# Editing a minibinder against a Paraburkholderia phage tail assembly chaperone

The target is a phage tail assembly chaperone from Paraburkholderia.

Target sequence: MNDRLPATQREKLFVVQPKETVVETDSFGAVTLRAMNVRRFRELSQKLNEERPEDFGYDILCEMARGPNGERFTASAIAGLPAHVLPDLRKLVDAAVLLCGHKPADAKKD

Starting binder: LSREKKNLTEEELRELLKPYRRAFKRYLMEKRGIDEDEANLITIRSFNHADFSPDMSGEEILREILKTYPIGEKDQEELVELIEEERRR

Predicted complex (target, then binder):
């Protein structure tokens, strides 16, 4: 029963493909972001509880981001970049946190 | 906010910011009732957009943190109390 025809596989509660989005940047070109699974998100979030949030933002990019040719982002590579790329890094982190479920909230709505 | 030391090294600034980060996350979770996952994401975004520099006062630091998450005056006073508490740790 659970071994289904392809069209009906979307009825399975836990068969979910990770979302992807492409972010155009001046510094890095078209960067693909792919959502991480829940286990990996929990692991990275635990590091955040004890460390610096700005470092976690780049950890998210290292996990989720790929350059136009599949290039990986790494903490050391990011640290060596000229500072003028910061607006593009912020753009990428914003998109990455949205993929992780962040709602750009108006918390005073109620 | 207390007076902040000027001409900090990057490492000293990083250590100065830790109580602010911890307090902001606590504020989100304890005062606003935001779950930890969302509080982490808000904090990441807030600190990634902030332009911290070694010569900032505590008030300027707080202003940068709240740039992408504005809160009312009463809540700002509560956040300041949390910052002072975290700085004592």
């Amino acid at each position: 029963m659970n071994d289904r025809l392809p069209a009906t596989q979307r009825e399975k509660l836990f068969v979910v493909q990770p979302k992807e989005t492409v972010v155009e940047t001046d510094s890095f070109g078209a960067v693909t972001l792919r959502a991480m699974n829940v286990r990996r998100f929990r692991e990275l979030s635990q590091k955040l509880n004890e460390e610096r949030p700005e470092d976690f933002g780049y950890d998210i990019l290292c996990e989720m981001a790929r350059g136009p040719n599949g290039e990986r982002f790494t903490a050391s590579a990011i640290a060596g970049l000229p500072a003028h790329v910061l607006p593009d890094l912020r753009k990428l982190v914003d998109a990455a946190v949205l993929l992780c479920g962040h709602k750009p909230a108006d918390a005073k709505k109620d | 906010l207390s007076r902040e030391k000027k001409n900090l090294t990057e490492e000293e600034l990083r250590e100065l910011l830790k109580p602010y980060r911890r307090a902001f996350k606590r504020y989100l979770m304890e005062k606003r009732g935001i779950d930890e996952d969302e509080a982490n994401l808000i904090t990441i975004r807030s600190f990634n957009h902030a332009d911290f520099s070694p010569d900032m006062s505590g008030e300027e630091i707080l202003r940068e943190i709240l740039k992408t998450y504005p809160i009312g005056e009463k809540d700002q006073e509560e956040l300041v109390e949390l910052i002072e508490e975290e700085r004592r740790r």

All structures and binding effects here are computed predictions, not laboratory measurements.

## Candidate 1: E10R+D51E+P70R

In the starting binder, our first parent sequence, loop residue D51 forms a salt bridge with target R90, while E10 and P70 make no lasting contact. These edits are predicted to render the binder far less potent at binding the target.

The candidate cannot be placed reliably, so no contacts explain the drop. A disturbed salt bridge and the added positive charge are both possible causes.

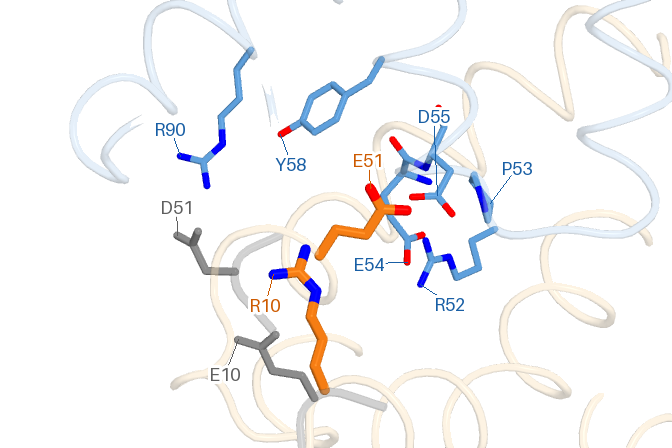
D51E and E10R laid onto the parent's pose, with old side chains gray, new ones orange and target residues, including R52 and R90, blue. In every panel, a dashed line is a polar contact in that particular model; the description keeps to bonds found in a majority of the models.

## Candidate 2: R21A+E38Q+T68E

R21 in helix 1 hydrogen-bonds to the target's E51 backbone and touches its P53. E38 in helix 2 bonds to target H102, and T68 has no partner. Grafting these edits onto the parent sequence improves its predicted grip, and all three carry forward.

A21 still touches target P53, while Q38 bonds to the backbone of target G101 and K103. An amide can donate hydrogen bonds as well as accept them, which may suit that loop, though no edit is isolated here.

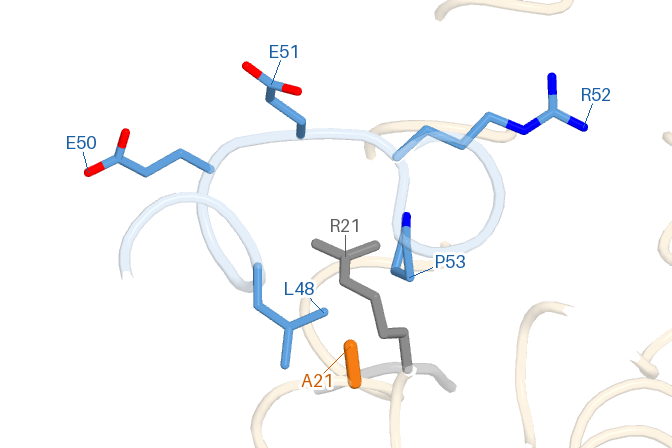
R21A beside target E51 and P53.

## Candidate 3: R32A+N40D+F47W

Binder R32 grazes the target's C-terminal tail, while N40 and F47 rest against target L48 and P53, respectively. This variant is predicted to bind more weakly than the parent sequence.

The binder shifts: D40 meets target S45, W47 meets target F56, and helix 1 loses contacts with target R52 and P53. The bulkier tryptophan may force that move.

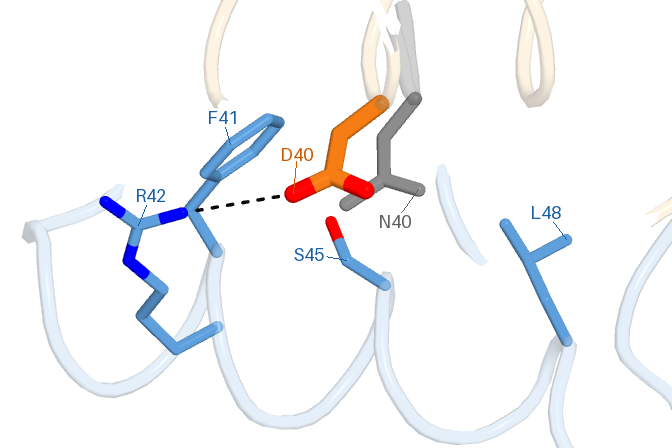
N40D near target S45 and L48.

## Candidate 4: R45A+N48Q+Q76K

On helix 2, R45 pairs with target D94 and N48 touches target V93; Q76 lies outside the interface. The edits are predicted to leave the binder less potent than the parent sequence.

Q48 adds contacts with target Y58 and R90, but A45 reaches nothing. Losing the salt bridge probably outweighs the extra packing.

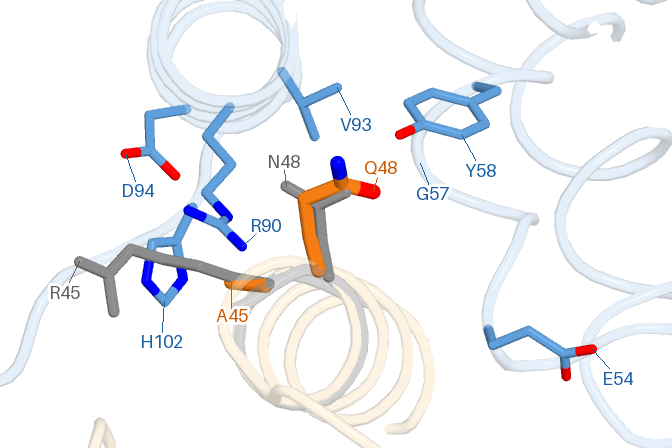
N48Q and R45A with target Y58, R90, V93 and D94.

## Candidate 5: K18R+F47H

Binder K18 lies against target E51, and F47 against target P53. Adding this pair to the parent sequence loosens its modelled grip.

R18 bonds to the target's E51 backbone and touches its P53, but H47 loses contact. Proline packs well against aromatic rings, and the smaller, more polar histidine may be a poor substitute for phenylalanine.

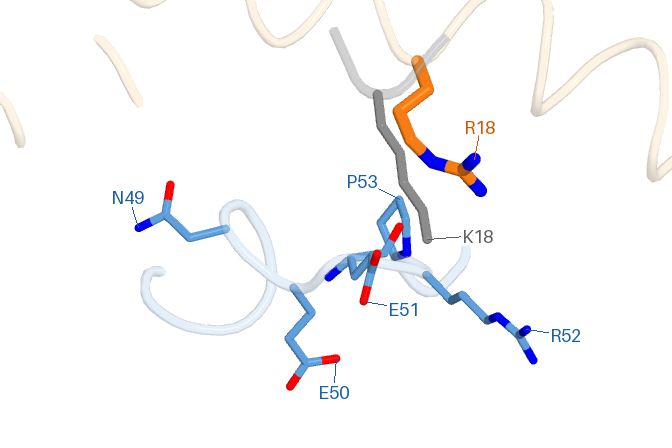
K18R beside target E51 and P53.

## Candidate 6: N48E

Binder N48 sits against target V93. The N48E variant is expected to bind more strongly than the parent sequence, and replaces it.

E48 packs against target R90 as well as V93, and the binder backbone at 48 and 49 hydrogen-bonds to that arginine. A negative charge near R90 plausibly helps, although E48 forms no salt bridge.

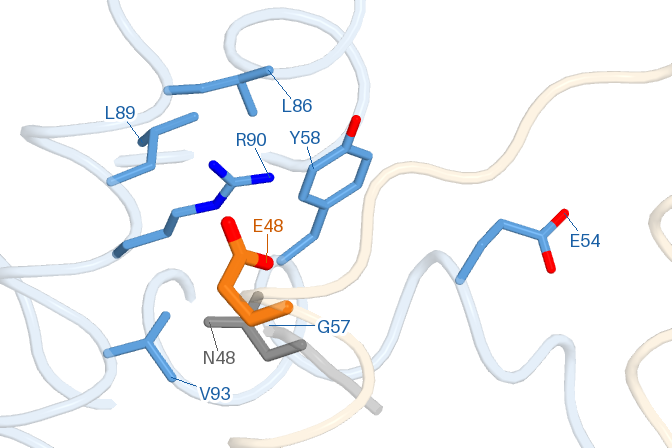
N48E with target R90 and V93.

## Candidate 7: A21R+Q38E+E48N

These edits restore starting residues where A21 touches target P53, Q38 holds the target's G101 and K103 backbone, and E48 meets target R90 and V93. They are predicted to make the binder far less potent than the parent sequence.

R21 bonds to target N49, but E38 loses the bond to target G101, N48 stops packing against target R90, and F47 leaves target P53. T68E is still present, so the earlier gains seem to depend on these three positions as a group.

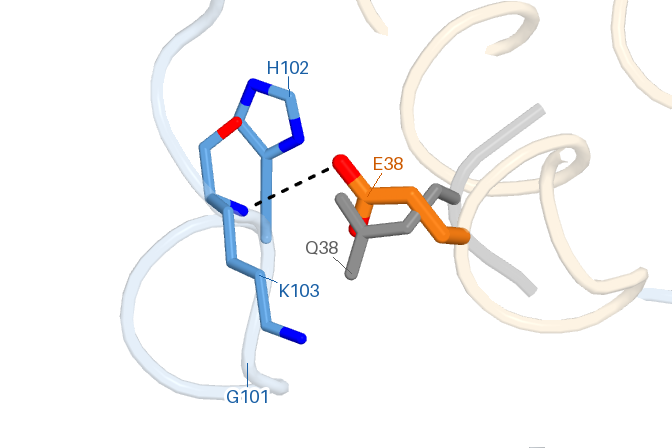
Q38E with target G101, H102 and K103.

## Candidate 8: E48S+E84R

Binder E48 contacts target R90 and V93, while E84 in helix 4 has no partner. Grafting both edits onto the parent sequence tightens its predicted grip, and both are kept.

S48 retains the backbone bond to target R90 and the V93 contact, and binder L17 and F52 now reach target E54. A smaller side chain may let the surfaces settle closer. R84 makes no contact, though its charge could contribute.

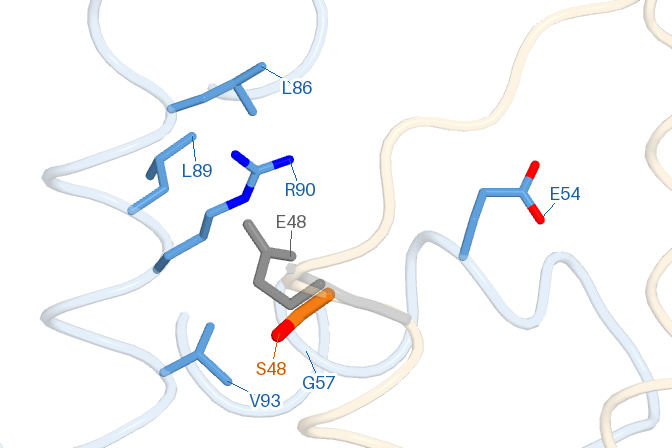
E48S near target E54, R90 and V93.

## Candidate 9: K18R+D51E

Binder K18 rests on target E51 and P53, and binder D51 pairs with target R90. This variant is expected to bind far more weakly than the parent sequence.

In a shifted pose, R18 disengages and the new glutamate leaves target R90 for D55 and the G57 backbone. Both edits preserve charge, so side-chain length and shape probably matter.

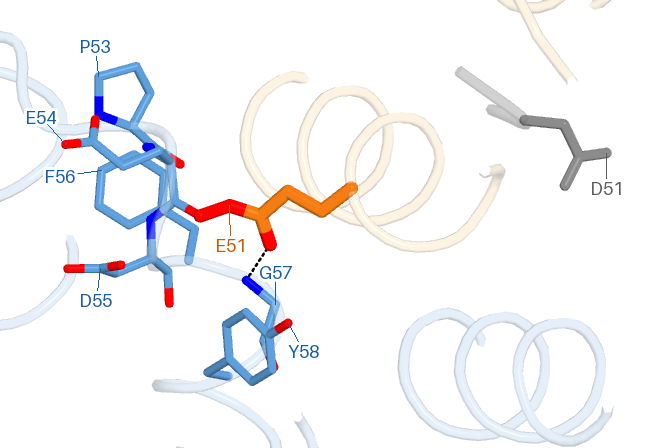
D51E near target D55 and G57, with the old binder laid onto the new pose.

## Candidate 10: I71L

Binder loop residue I71 only brushes target K109. I71L is predicted to leave the binder about as potent as the parent sequence, and is not kept.

L71 has no lasting contact, which fits a peripheral position.

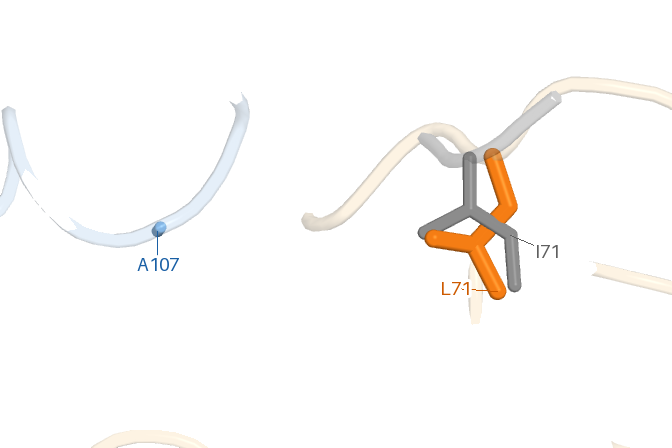
I71L near target A107.

## Candidate 11: L17V+L41T+S48F

Binder L17 touches target P53 and E54, L41 nestles among target F41, V97, C100 and H102, and S48 meets target R90 and V93. Putting these edits into the parent sequence greatly loosens its computed grip.

V17 loses contact, and T41 bonds to target H102 but gives up V97 and C100. F48 spreads onto more of the target, including Y58 and L89. Lost leucine packing is a likely cause, though crowding at 48 could contribute.

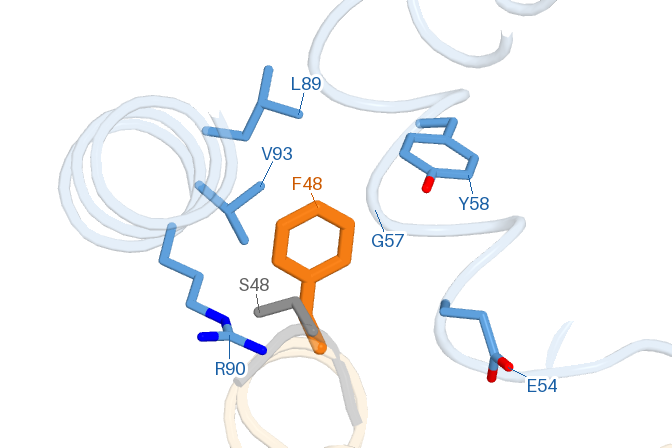
S48F among target Y58, L89, R90 and V93.

## Candidate 12: K18R+R32Y+E60K

Binder K18 touches target E51 and P53, R32 lies against the like-charged target K109, and E60 has no partner. The variant is expected to bind far more weakly than the parent sequence.

None of the new residues engages the target. The pose moves and binder D37 loses its salt bridge to target R42, apparently outweighing any relief of charge repulsion.

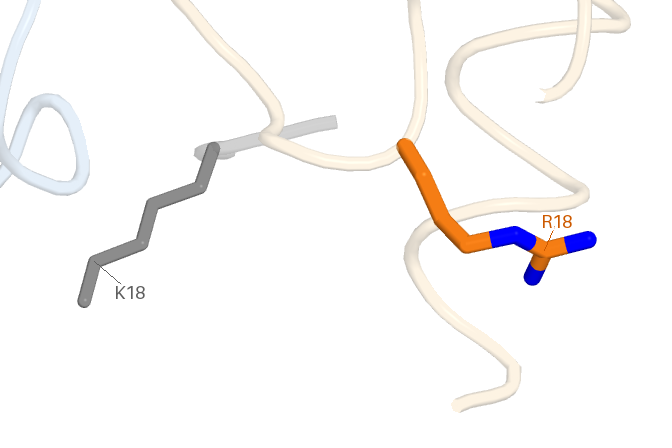
K18R with the old binder laid onto the new pose and no target residue close enough to draw.

## Candidate 13: K18R+R32V+Q38R

Binder K18 and R32 start from those same contacts, and Q38 bonds to the target loop from G101 to K103. The edits may render the binder far less potent than the parent sequence in the predictions.

No reliable pose emerges, so the cause is unclear. Arginine at 38 might fit poorly beside the positive target K103.

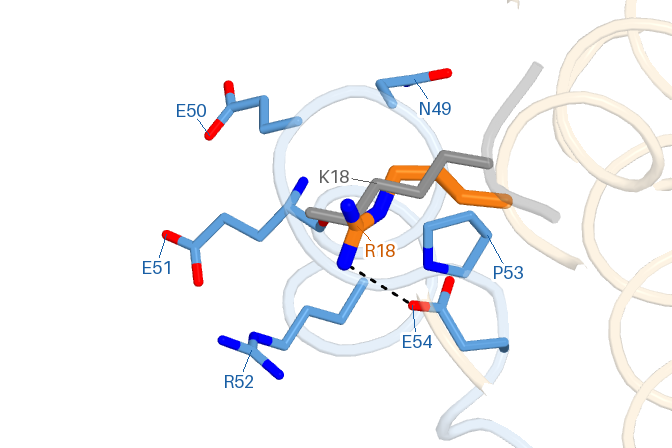
K18R with target E51, R52 and P53.

## Candidate 14: E64Q

E64 in helix 3 makes no lasting target contact. Grafting E64Q onto the parent sequence leaves its predicted grip about the same, so the parent stays.

Q64 is also unengaged, suggesting that this charge matters little.

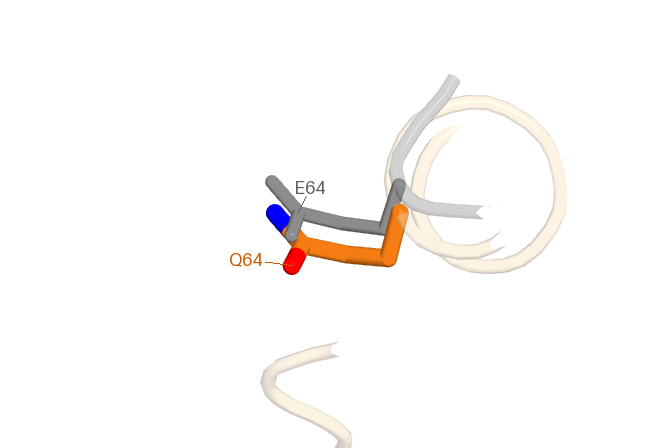
E64Q, with no target residue close enough to draw.

## Candidate 15: K18N+D37V+P70Q

Binder K18 touches target E51 and P53, D37 pairs with target R42 and touches target F41, and P70 is free. This variant is predicted to show much weaker binding than the parent sequence.

N18 and V37 lose contact, Q70 meets target K108, and the shifted pose takes binder L41 off target V97. Valine cannot replace the salt bridge, which probably explains part of the loss.

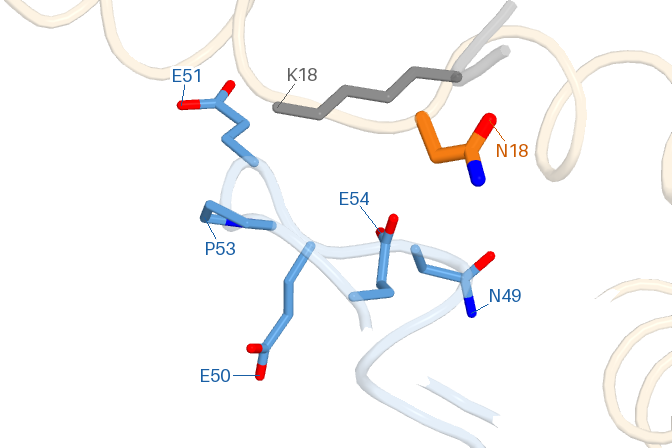
K18N near target E51 and P53.

## Candidate 16: L41M

Binder L41 fills the patch formed by target F41, V97, C100 and H102. L41M is predicted to make the binder less potent than the parent sequence.

M41 touches the same residues, but binder Q38 and F52 lose packing against target K103 and E54, respectively. Leucine's branched shape probably fits better than the more flexible methionine.

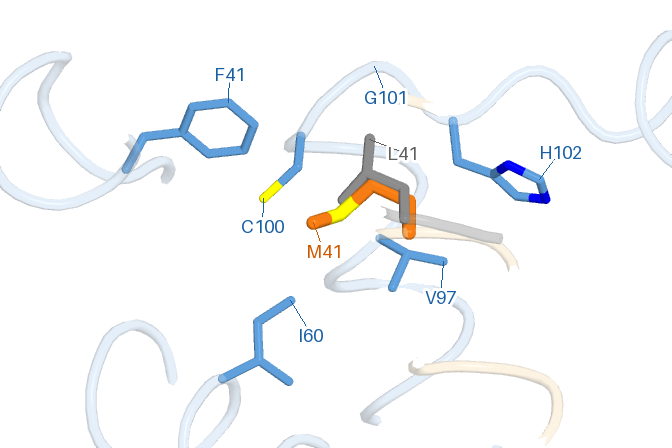
L41M among target F41, V97, C100 and H102.

## The final design and what the target wants

The best design is candidate 8, which carries R21A+E38Q+N48S+T68E+E84R and is predicted to bind far better than the start.

Final sequence: LSREKKNLTEEELRELLKPYARAFKRYLMEKRGIDEDQANLITIRSFSHADFSPDMSGEEILREILKEYPIGEKDQEELVELIREERRR

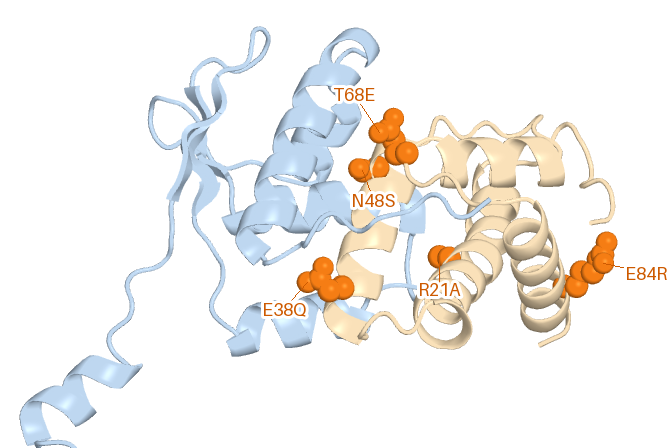
The final complex, with the target pale blue, the binder pale orange and side chains that differ from the start as orange spheres.

The predictions favor an interface built on binder helix 2. Its hydrophobic center puts L41 against target F41, V97 and C100, I44 against target F56 and I60, and F47 against target P53. Salt bridges surround it, from binder D37, R45 and D51 to target R42, D94 and R90, respectively.

They also favor glutamine at 38 for the target's loop backbone, and serine at 48, where glutamate also beats asparagine. On helix 1, L17, K18 and a small A21 gather around target P53.

The changes to avoid are removing or lengthening the salt-bridging side chains and replacing L41, F47 or K18, even conservatively. Among these, only L41 is tested alone. Every candidate that alters K18 fares worse, but each carries other edits too.